# Reading a nanobody interface with a DUF7674 protein

Target, a DUF7674 domain-containing protein from Neisseriaceae: MNYDQFLNKIKGISLISLSIDKFISEWGDDLPVMLFGEIGKTIVNNLSNFSINECNDIFAYIEEGMLSGEELLKNCIATGLLESMYNSSQKENNWLNINNMLDPLSRQYVDEWINIGE

Starting binder, a 119-residue nanobody: QVQLQESGGGLVQPGGSLRLSCAASGFTSGRYQMYWVRQAPEKGLEWVSTISWLPYYPYYKDSVKGRFTVSRDNAKNTLYLQMNSLKPEDAAQYYCATEDYSGDLTLYRGQGTQVTVSS

Predicted starting complex, target first:
């Protein structure tokens, strides 16, 4: 899976597609890691607004990108999306819900990242 | 409120080196992602590199890999960009940046520092 393939999949979810379009209109299309940070923030801030099927798709796409993604996509998911999800979830007080939805590779990255500065 | 101040820009010849610094302050909490972005005249913003809070994992745009090294010193709240083998296409205003997690996406950036590569 490459960067563009991931974006095409996740843009199938309208709230995320709107957030991507707004970010690109404001900042341009050459800030890939920061765009993925916005996606992570959007997921956390709107967690209760996604359907069950949308949530399953979101977290499955994230895990597929971590498992079989090319280097750019893996870096954008890990450093951009997953780290932003953790930071945003601290404000929203919903980290336990996000953590329970993460699949094994995504969960392992965040757990390792959280504990490194401890 | 996070405050960012870049320094270390200047004029160099092709193949030369510069070291940029970004003094950061005002972090209230969290593990802030830090970025270097740049803007050439009449162009949009371009991502250069990202470094995670710890263990200082750097990521780079392909065009700068092997030439640029990002680092951070959390004790000093300082972000660095070592730029070697500079090319004319590297000439730009360089900004350090971070994200705001307050409910709106807002990239904070400093005023930037100019890098000029002559001839």
């Amino acid at each position: 899976m490459n960067y563009d393939q991931f974006l095409n999949k996740i843009k199938g979810i309208s709230l995320i597609s709107l957030s991507i379009d707004k970010f690109i209109s404001e900042w341009g299309d050459d800030l890939p890691v920061m765009l993925f940070g916005e996606i992570g923030k959007t997921i956390v801030n709107n967690l209760s607004n996604f359907s069950i099927n949308e949530c399953n798709d979101i977290f499955a796409y994230i895990e597929e990108g971590m498992l079989s993604g090319e280097e750019l996509l893996k870096n954008c998911i890990a450093t951009g999306l997953l780290e932003s999800m953790y930071n945003s979830s601290q404000k929203e007080n919903n980290w336990l819900n996000i953590n329970n939805m993460l699949d094994p590779l995504s969960r392992q990255y965040v757990d390792e990242w959280i504990n490194i500065g401890e | 409120q996070v405050q960012l101040q870049e320094s270390g820009g200047g004029l160099v010849q092709p193949g030369g080196s510069l070291r940029l610094s970004c003094a950061a302050s005002g972090f209230t909490s969290g593990r802030y992602q830090m970025y270097w972005v740049r803007q050439a005249p009449e162009k949009g913003l371009e991502w250069v590199s990202t470094i995670s809070w710890l263990p200082y994992y750097p990521y780079y745009k392909d065009s700068v890999k092997g030439r640029f090294t990002v680092s951070r010193d959390n004790a000093k709240n300082t972000l660095y960009l070592q730029m070697n083998s500079l090319k004319p296409e590297d000439a730009a205003q360089y900004y350090c940046a971070t994200e705001d997690y307050s409910g709106d996406l807002t990239l904070y950036r400093g005023q930037g520092t100019q890098v000029t590569v002559s001839s």

The site is mostly helical. The binder's framework, helped by CDR1 and CDR3, covers a hydrophobic patch formed by target W27, L31, V33 and M34. CDR1 and CDR2 meet target T79, E83 and W113, while CDR3 reaches target E38, N87 and K91. Numbering is sequential along each chain and follows no antibody scheme.

All structures and binding outcomes here are computed predictions, untested by experiment. Each variant is compared with the parent sequence, the best design up to that point.

## The CDR loops and the hydrophobic patch

Q: If we swap in R31K/D104E, is the binder predicted to hold the target any differently?

A: Yes, it loses hold in the model, so the parent stays. In CDR1, lysine keeps arginine's hydrogen bonds to target N87 and I114, but loses the bond to the target's W113 backbone and the packing against I114. In CDR3, E104 gains a backbone hydrogen bond to target K41. Arginine's broad, multi-donor tip may fit better, though neither mutation is tested alone.

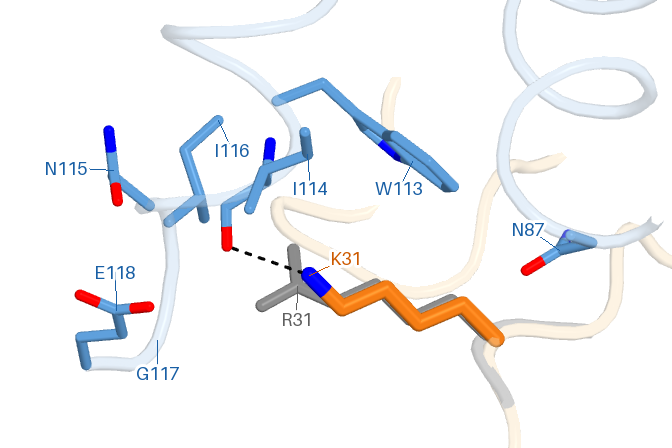
R31K, with the old side chain gray, the new one orange and target residues, including N87, W113 and I114, blue. Only one of the repeated predictions is pictured each time, with dashes for its possible hydrogen bonds; some don't hold up in repeat predictions, and the text doesn't count them.

Q: Does Y35M/P55M bring stronger predicted binding than the parent sequence?

A: No, predicted binding weakens sharply, and both mutations are dropped. Y35 in CDR1 rests against target V33 and M34, whereas methionine reaches only M34. In CDR2, replacing P55 removes its contact with target I116. Rigid rings may fill these spots better than flexible chains.

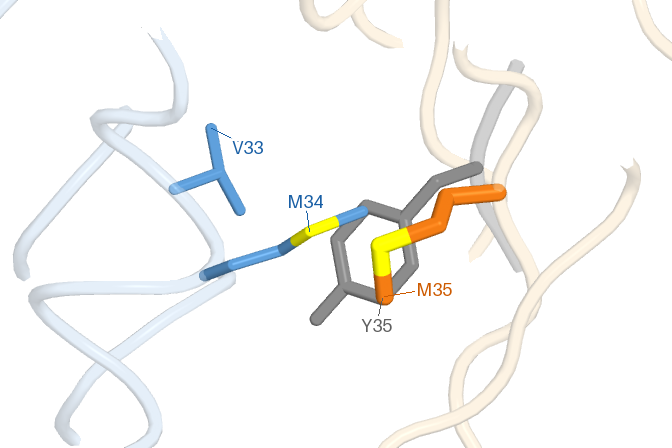
Y35M beside target V33 and M34.

Q: Would W53F/L54N be expected to bind better or worse than the parent sequence?

A: Better, by prediction, and it becomes the parent. Neither aromatic residue at CDR2 position 53 makes a lasting target contact. Next door, leucine lies against target I116, while asparagine lies against G117. A smaller, polar residue may suit this edge, but the contacts do not clearly explain the gain.

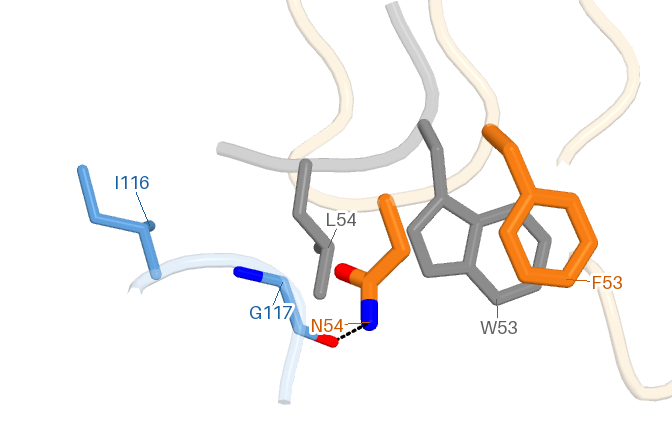
W53F/L54N near target I116 and G117.

Q: Does L107F reduce the binder's predicted affinity?

A: No, predicted affinity stays about the same, and leucine is retained. This CDR3 residue already touches target W27 and M34, and phenylalanine adds target F23. Elsewhere, binder R109 gains contact with target W27, but binder K65 loses its salt bridge to target E71. The patch seems to accept either hydrophobic side chain.

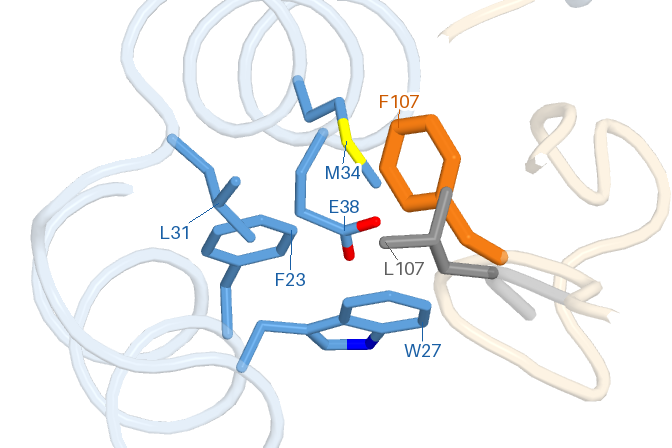
L107F among target F23, W27 and M34.

## CDR2 and its neighboring loops

Q: With S52I/S102D swapped in, does the modelled hold on the target change?

A: Yes, the modelled hold is far weaker, so the parent stays. S52 in CDR2 hydrogen-bonds to target E83. Isoleucine has no hydroxyl to do so and instead leans on target T79 and W113. In CDR3, D102 loses serine's backbone hydrogen bond to target K91. Either loss could contribute.

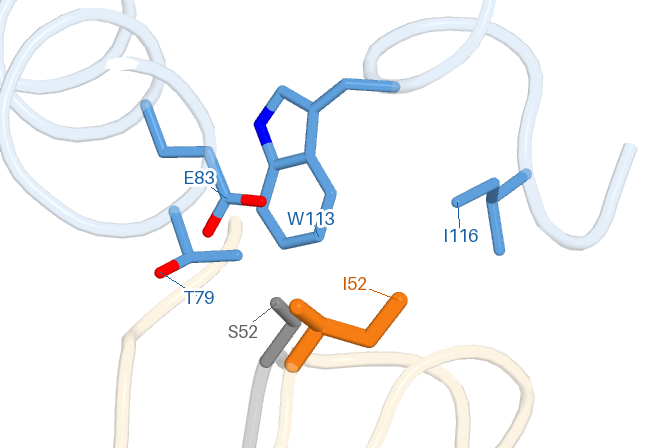
S52I near target T79, E83 and W113.

Q: Does S52V alone strengthen predicted binding?

A: No, predicted binding falls steeply, and serine stays. Valine loses the hydrogen bond to target E83 and finds no stable contact in its place. New contacts from binder Q33 to target G80 and S84 do not compensate. This single mutation suggests that a small hydrogen-bond donor matters beside the target's carboxylate.

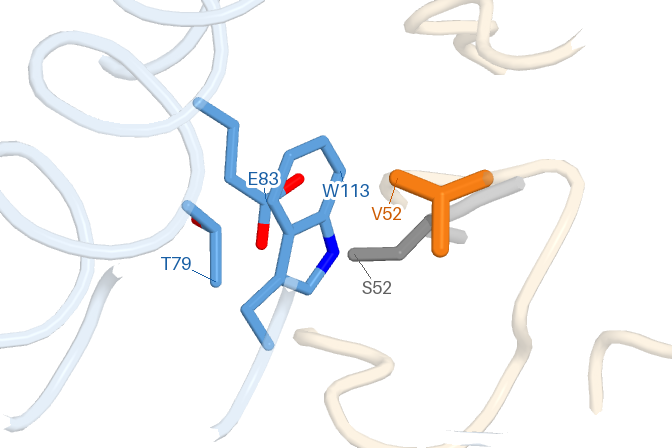
S52V with target T79, E83 and W113.

Q: Is R31Y/S52L predicted to bind better or worse than the parent sequence?

A: Far worse, in the prediction, and it is discarded. In the parent, binder R31 engages target Y86, N87 and W113, and binder S52 bonds to target E83. The variant cannot be placed reliably on the target, so its contacts are unknown. The result fits the other S52 replacements, though R31Y may contribute.

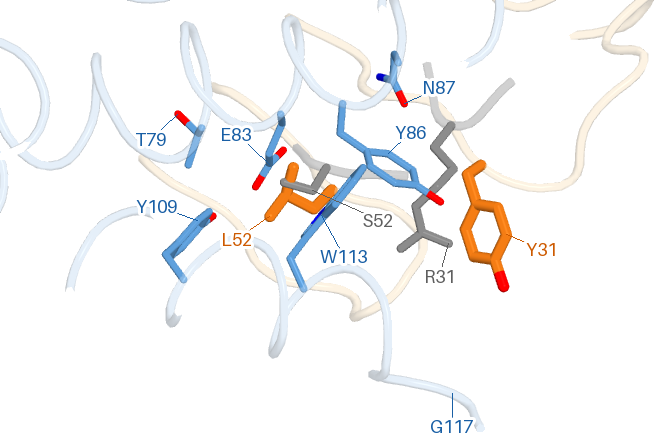
R31Y/S52L with target E83, Y86, N87 and W113.

Q: Does N54F/E99L lower the computed affinity?

A: Yes, computed affinity drops, and neither mutation is kept. In CDR2, F54 touches target I116 as well as G117. In CDR3, L99 settles against target G37, which glutamate only grazes. Despite this added packing, binder S52 loses its bond to target E83, a plausible cost that cannot be assigned to either mutation.

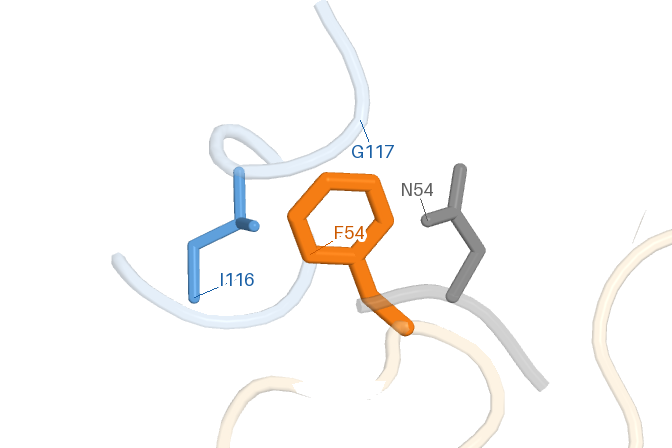
N54F beside target I116 and G117.

## Around target E38, K41 and E83

Q: If we swap in Y57N/T106S, does the predicted grip change?

A: Yes, the binder is predicted to hold on better, and both mutations are carried forward. CDR2 position 57 only skims the target before and after. In CDR3, T106 just brushes target K41, whereas serine contacts target F23 and hydrogen-bonds to E38. That makes T106S the likelier contributor, although it is not isolated.

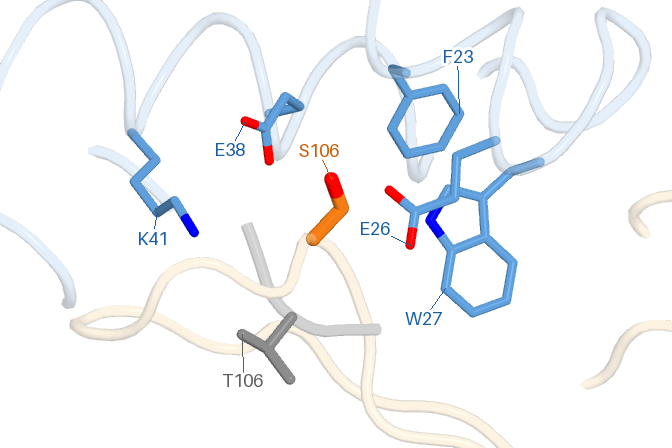
T106S near target F23, E38 and K41.

Q: Does Q33H give stronger computed binding than the parent sequence?

A: No, computed binding weakens, so glutamine stays. At this CDR1 position, histidine keeps the hydrogen bond to the target's T79 backbone and adds one to target E83. Binder E99 also gains a salt bridge to target K41, but binder Y35 loses contact with target V33. The stiffer ring may disturb nearby packing, though the contacts give no clear explanation.

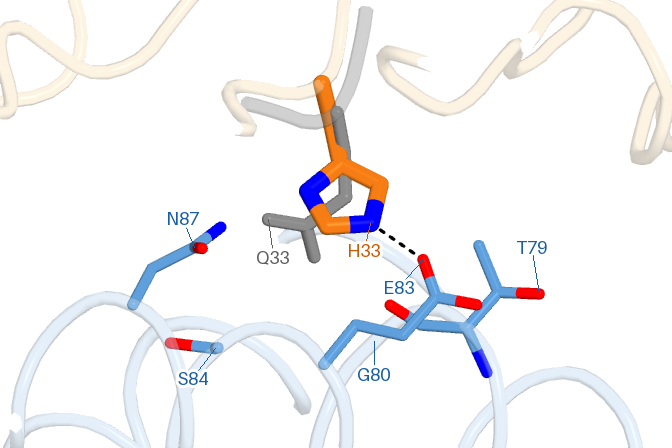
Q33H beside target T79, G80 and E83.

Q: Should we expect S106Y to bind better or worse than the parent sequence?

A: Worse, according to the model, and serine is kept. Tyrosine gives up the packing with target F23 and the hydrogen bond to target E38, leaving only a glancing contact with target K41. Threonine sits similarly, which suggests that this CDR3 position engages best when small.

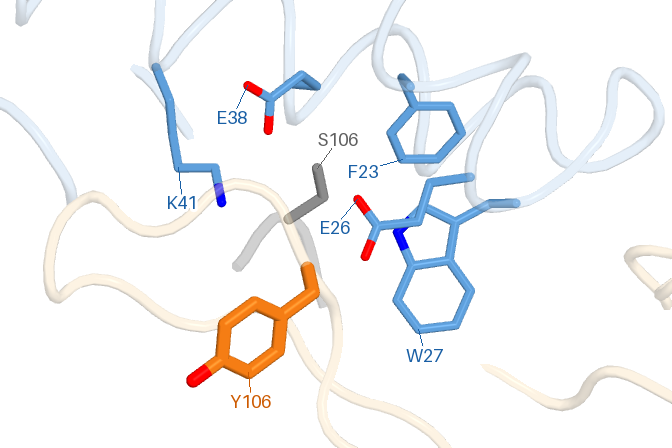
S106Y with target F23, E38 and K41.

Q: Does E99H reduce predicted affinity?

A: No, it raises predicted affinity and joins the parent sequence. In CDR3, E99 places a negative charge near target E38. Histidine keeps the contact with target G37 and adds M34, while binder Q33 takes over hydrogen bonding to target S84. Less repulsion and better packing probably outweigh the lost bond from binder S106 to target E38. E99L also removes the charge, but its pairing with N54F obscures its own effect.

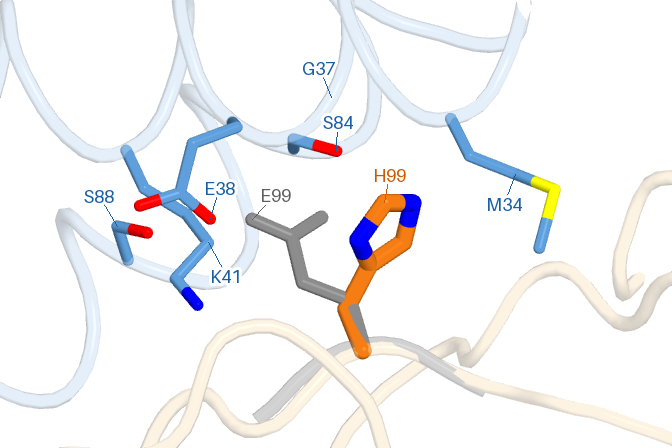
E99H among target M34, G37, E38 and S84.

## The loops along target T79 to K91

Q: Does swapping in R31K/Q33H alter the computed hold on the target?

A: Yes, the computed hold loosens greatly, and the parent stays. In CDR1, K31 loses arginine's contact with target Y86 and its bond to the target's W113 backbone. H33 gains a bond to target E83 but gives up those to target G80 and S84. Both original side chains seem valuable for reaching several partners at once.

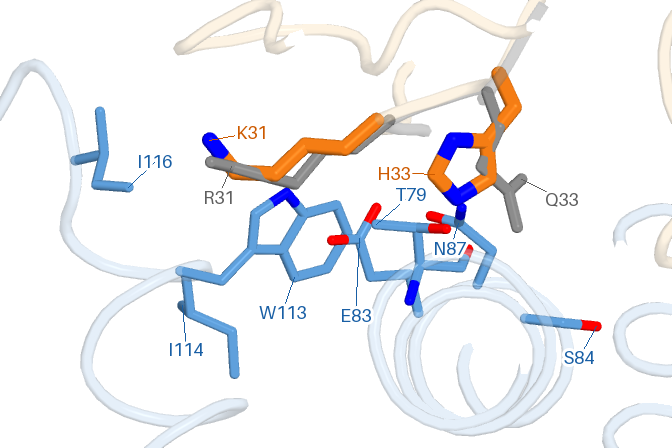
R31K/Q33H near target T79, E83, S84 and W113.

Q: Is S52N/S102P predicted to bind more strongly than the parent sequence?

A: No, predicted binding is much weaker, and the pair is dropped. In this parent, binder S52 bonds to target E83 and W113, while asparagine keeps only the E83 bond. P102 in CDR3 gains a backbone hydrogen bond to target K91, but binder R31 and Q33 lose contacts. Polarity alone may not suffice at position 52, although proline could also strain CDR3.

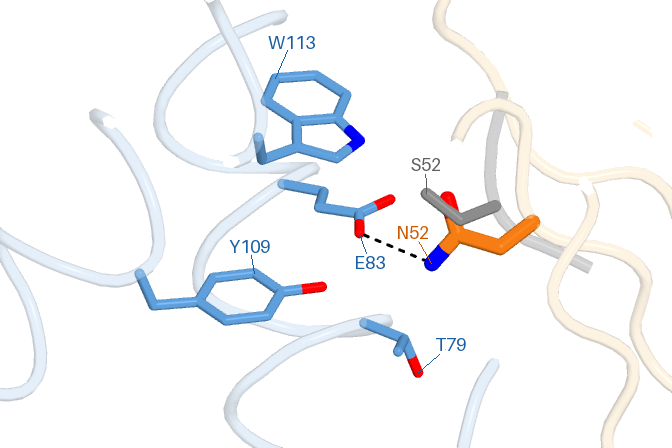
S52N beside target E83 and W113.

Q: Would Y32T/Y101F bind better or worse in the model?

A: Neither; modelled binding is about the same, so the parent is unchanged. CDR1 position 32 scarcely reaches target N87 either way. In CDR3, F101 loses tyrosine's hydrogen bond to target S84 and its contact with K41, yet still lies across target S84, N87 and S88. The ring appears more important than its hydroxyl.

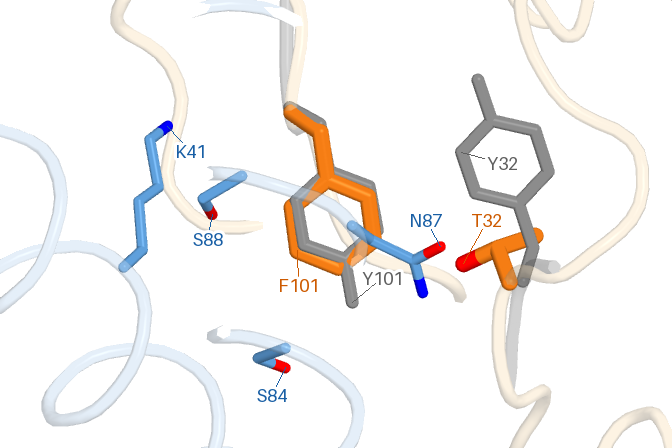
Y32T/Y101F with target K41, S84, N87 and S88.

Q: Does Y35V/Y101Q lower the expected affinity?

A: Yes, expected affinity falls a long way, and both tyrosines stay. In CDR1, V35 touches target M34 but misses V33, as methionine does. In CDR3, Q101 forms hydrogen bonds with target N87 and S88, but binder Q33 loses its bonds to the target's T79 and G80 backbone. The new polar contacts apparently cannot make up for losing one or both rings.

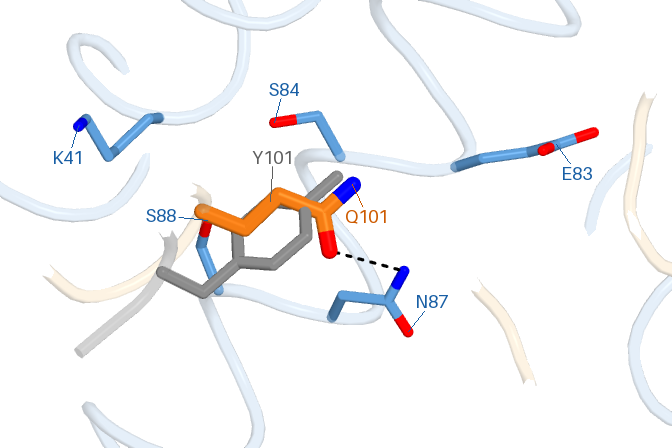
Y101Q near target S84, N87 and S88.

Q: If we swap in T50V/D100S, is the hold predicted to differ?

A: Not really; the predicted hold is much as before, and the parent stays. In CDR2, valine resembles threonine in shape and touches the same target residues, V33 and T79. CDR3 position 100 bonds to target K41 through its backbone, which serine also does. Neither contact seems to need the original side chain.

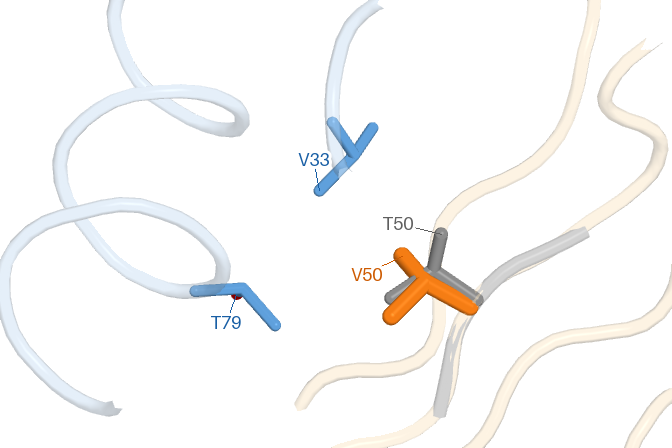
T50V beside target V33 and T79.

Q: Does P55A/Y101M bring about stronger modelled binding?

A: No, modelled binding weakens, and neither mutation is kept. In CDR2, alanine loses proline's contact with target I116. In CDR3, M101 still touches target N87 and S88 and gains a backbone bond to target K91, but leaves target K41 and S84. Binder S52 also loses its bond to target E83, so several losses may share the blame.

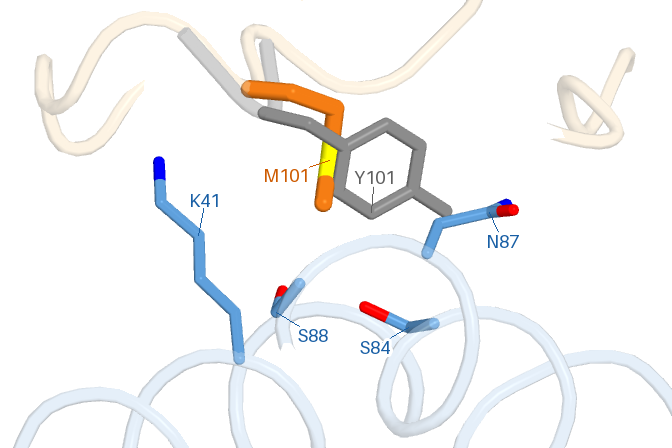
Y101M with target K41, S84, N87 and S88.

## The whole interface

The best design carries W53F/L54N/Y57N/E99H/T106S. It is predicted to bind far better than the starting nanobody, with a confidently modelled interface.

Its sequence: QVQLQESGGGLVQPGGSLRLSCAASGFTSGRYQMYWVRQAPEKGLEWVSTISFNPYNPYYKDSVKGRFTVSRDNAKNTLYLQMNSLKPEDAAQYYCATHDYSGDLSLYRGQGTQVTVSS

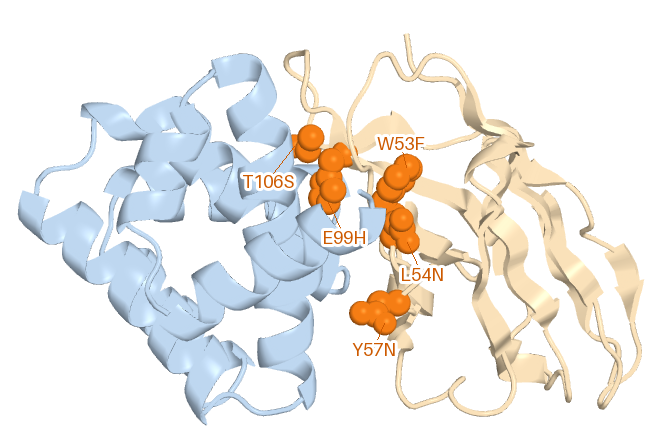
The final complex, with the target pale blue, the binder pale orange and side chains that differ from the start as orange spheres.

Around target T79, E83 and W113, the predictions favor precise hydrogen bonding from arginine at binder position 31, glutamine at 33 and especially serine at 52. The target's hydrophobic patch is covered by binder Y35, V37, L45, W47 and either leucine or phenylalanine at 107. Binder K61 and K65 pair with target D30 and E71, although no framework residue is tested by mutation.

In CDR3, the predictions favor histidine over glutamate at 99, an aromatic ring at 101 and a small serine at 106. Binder positions 32, 50 and 100 tolerate the substitutions tried. The predictions disfavor larger residues at binder 52 or 106 and, on the evidence of paired mutations, the loss of binder Y35 or P55. Extra contacts are no guarantee of better predicted binding, particularly when they come at the cost of the bond between binder S52 and target E83.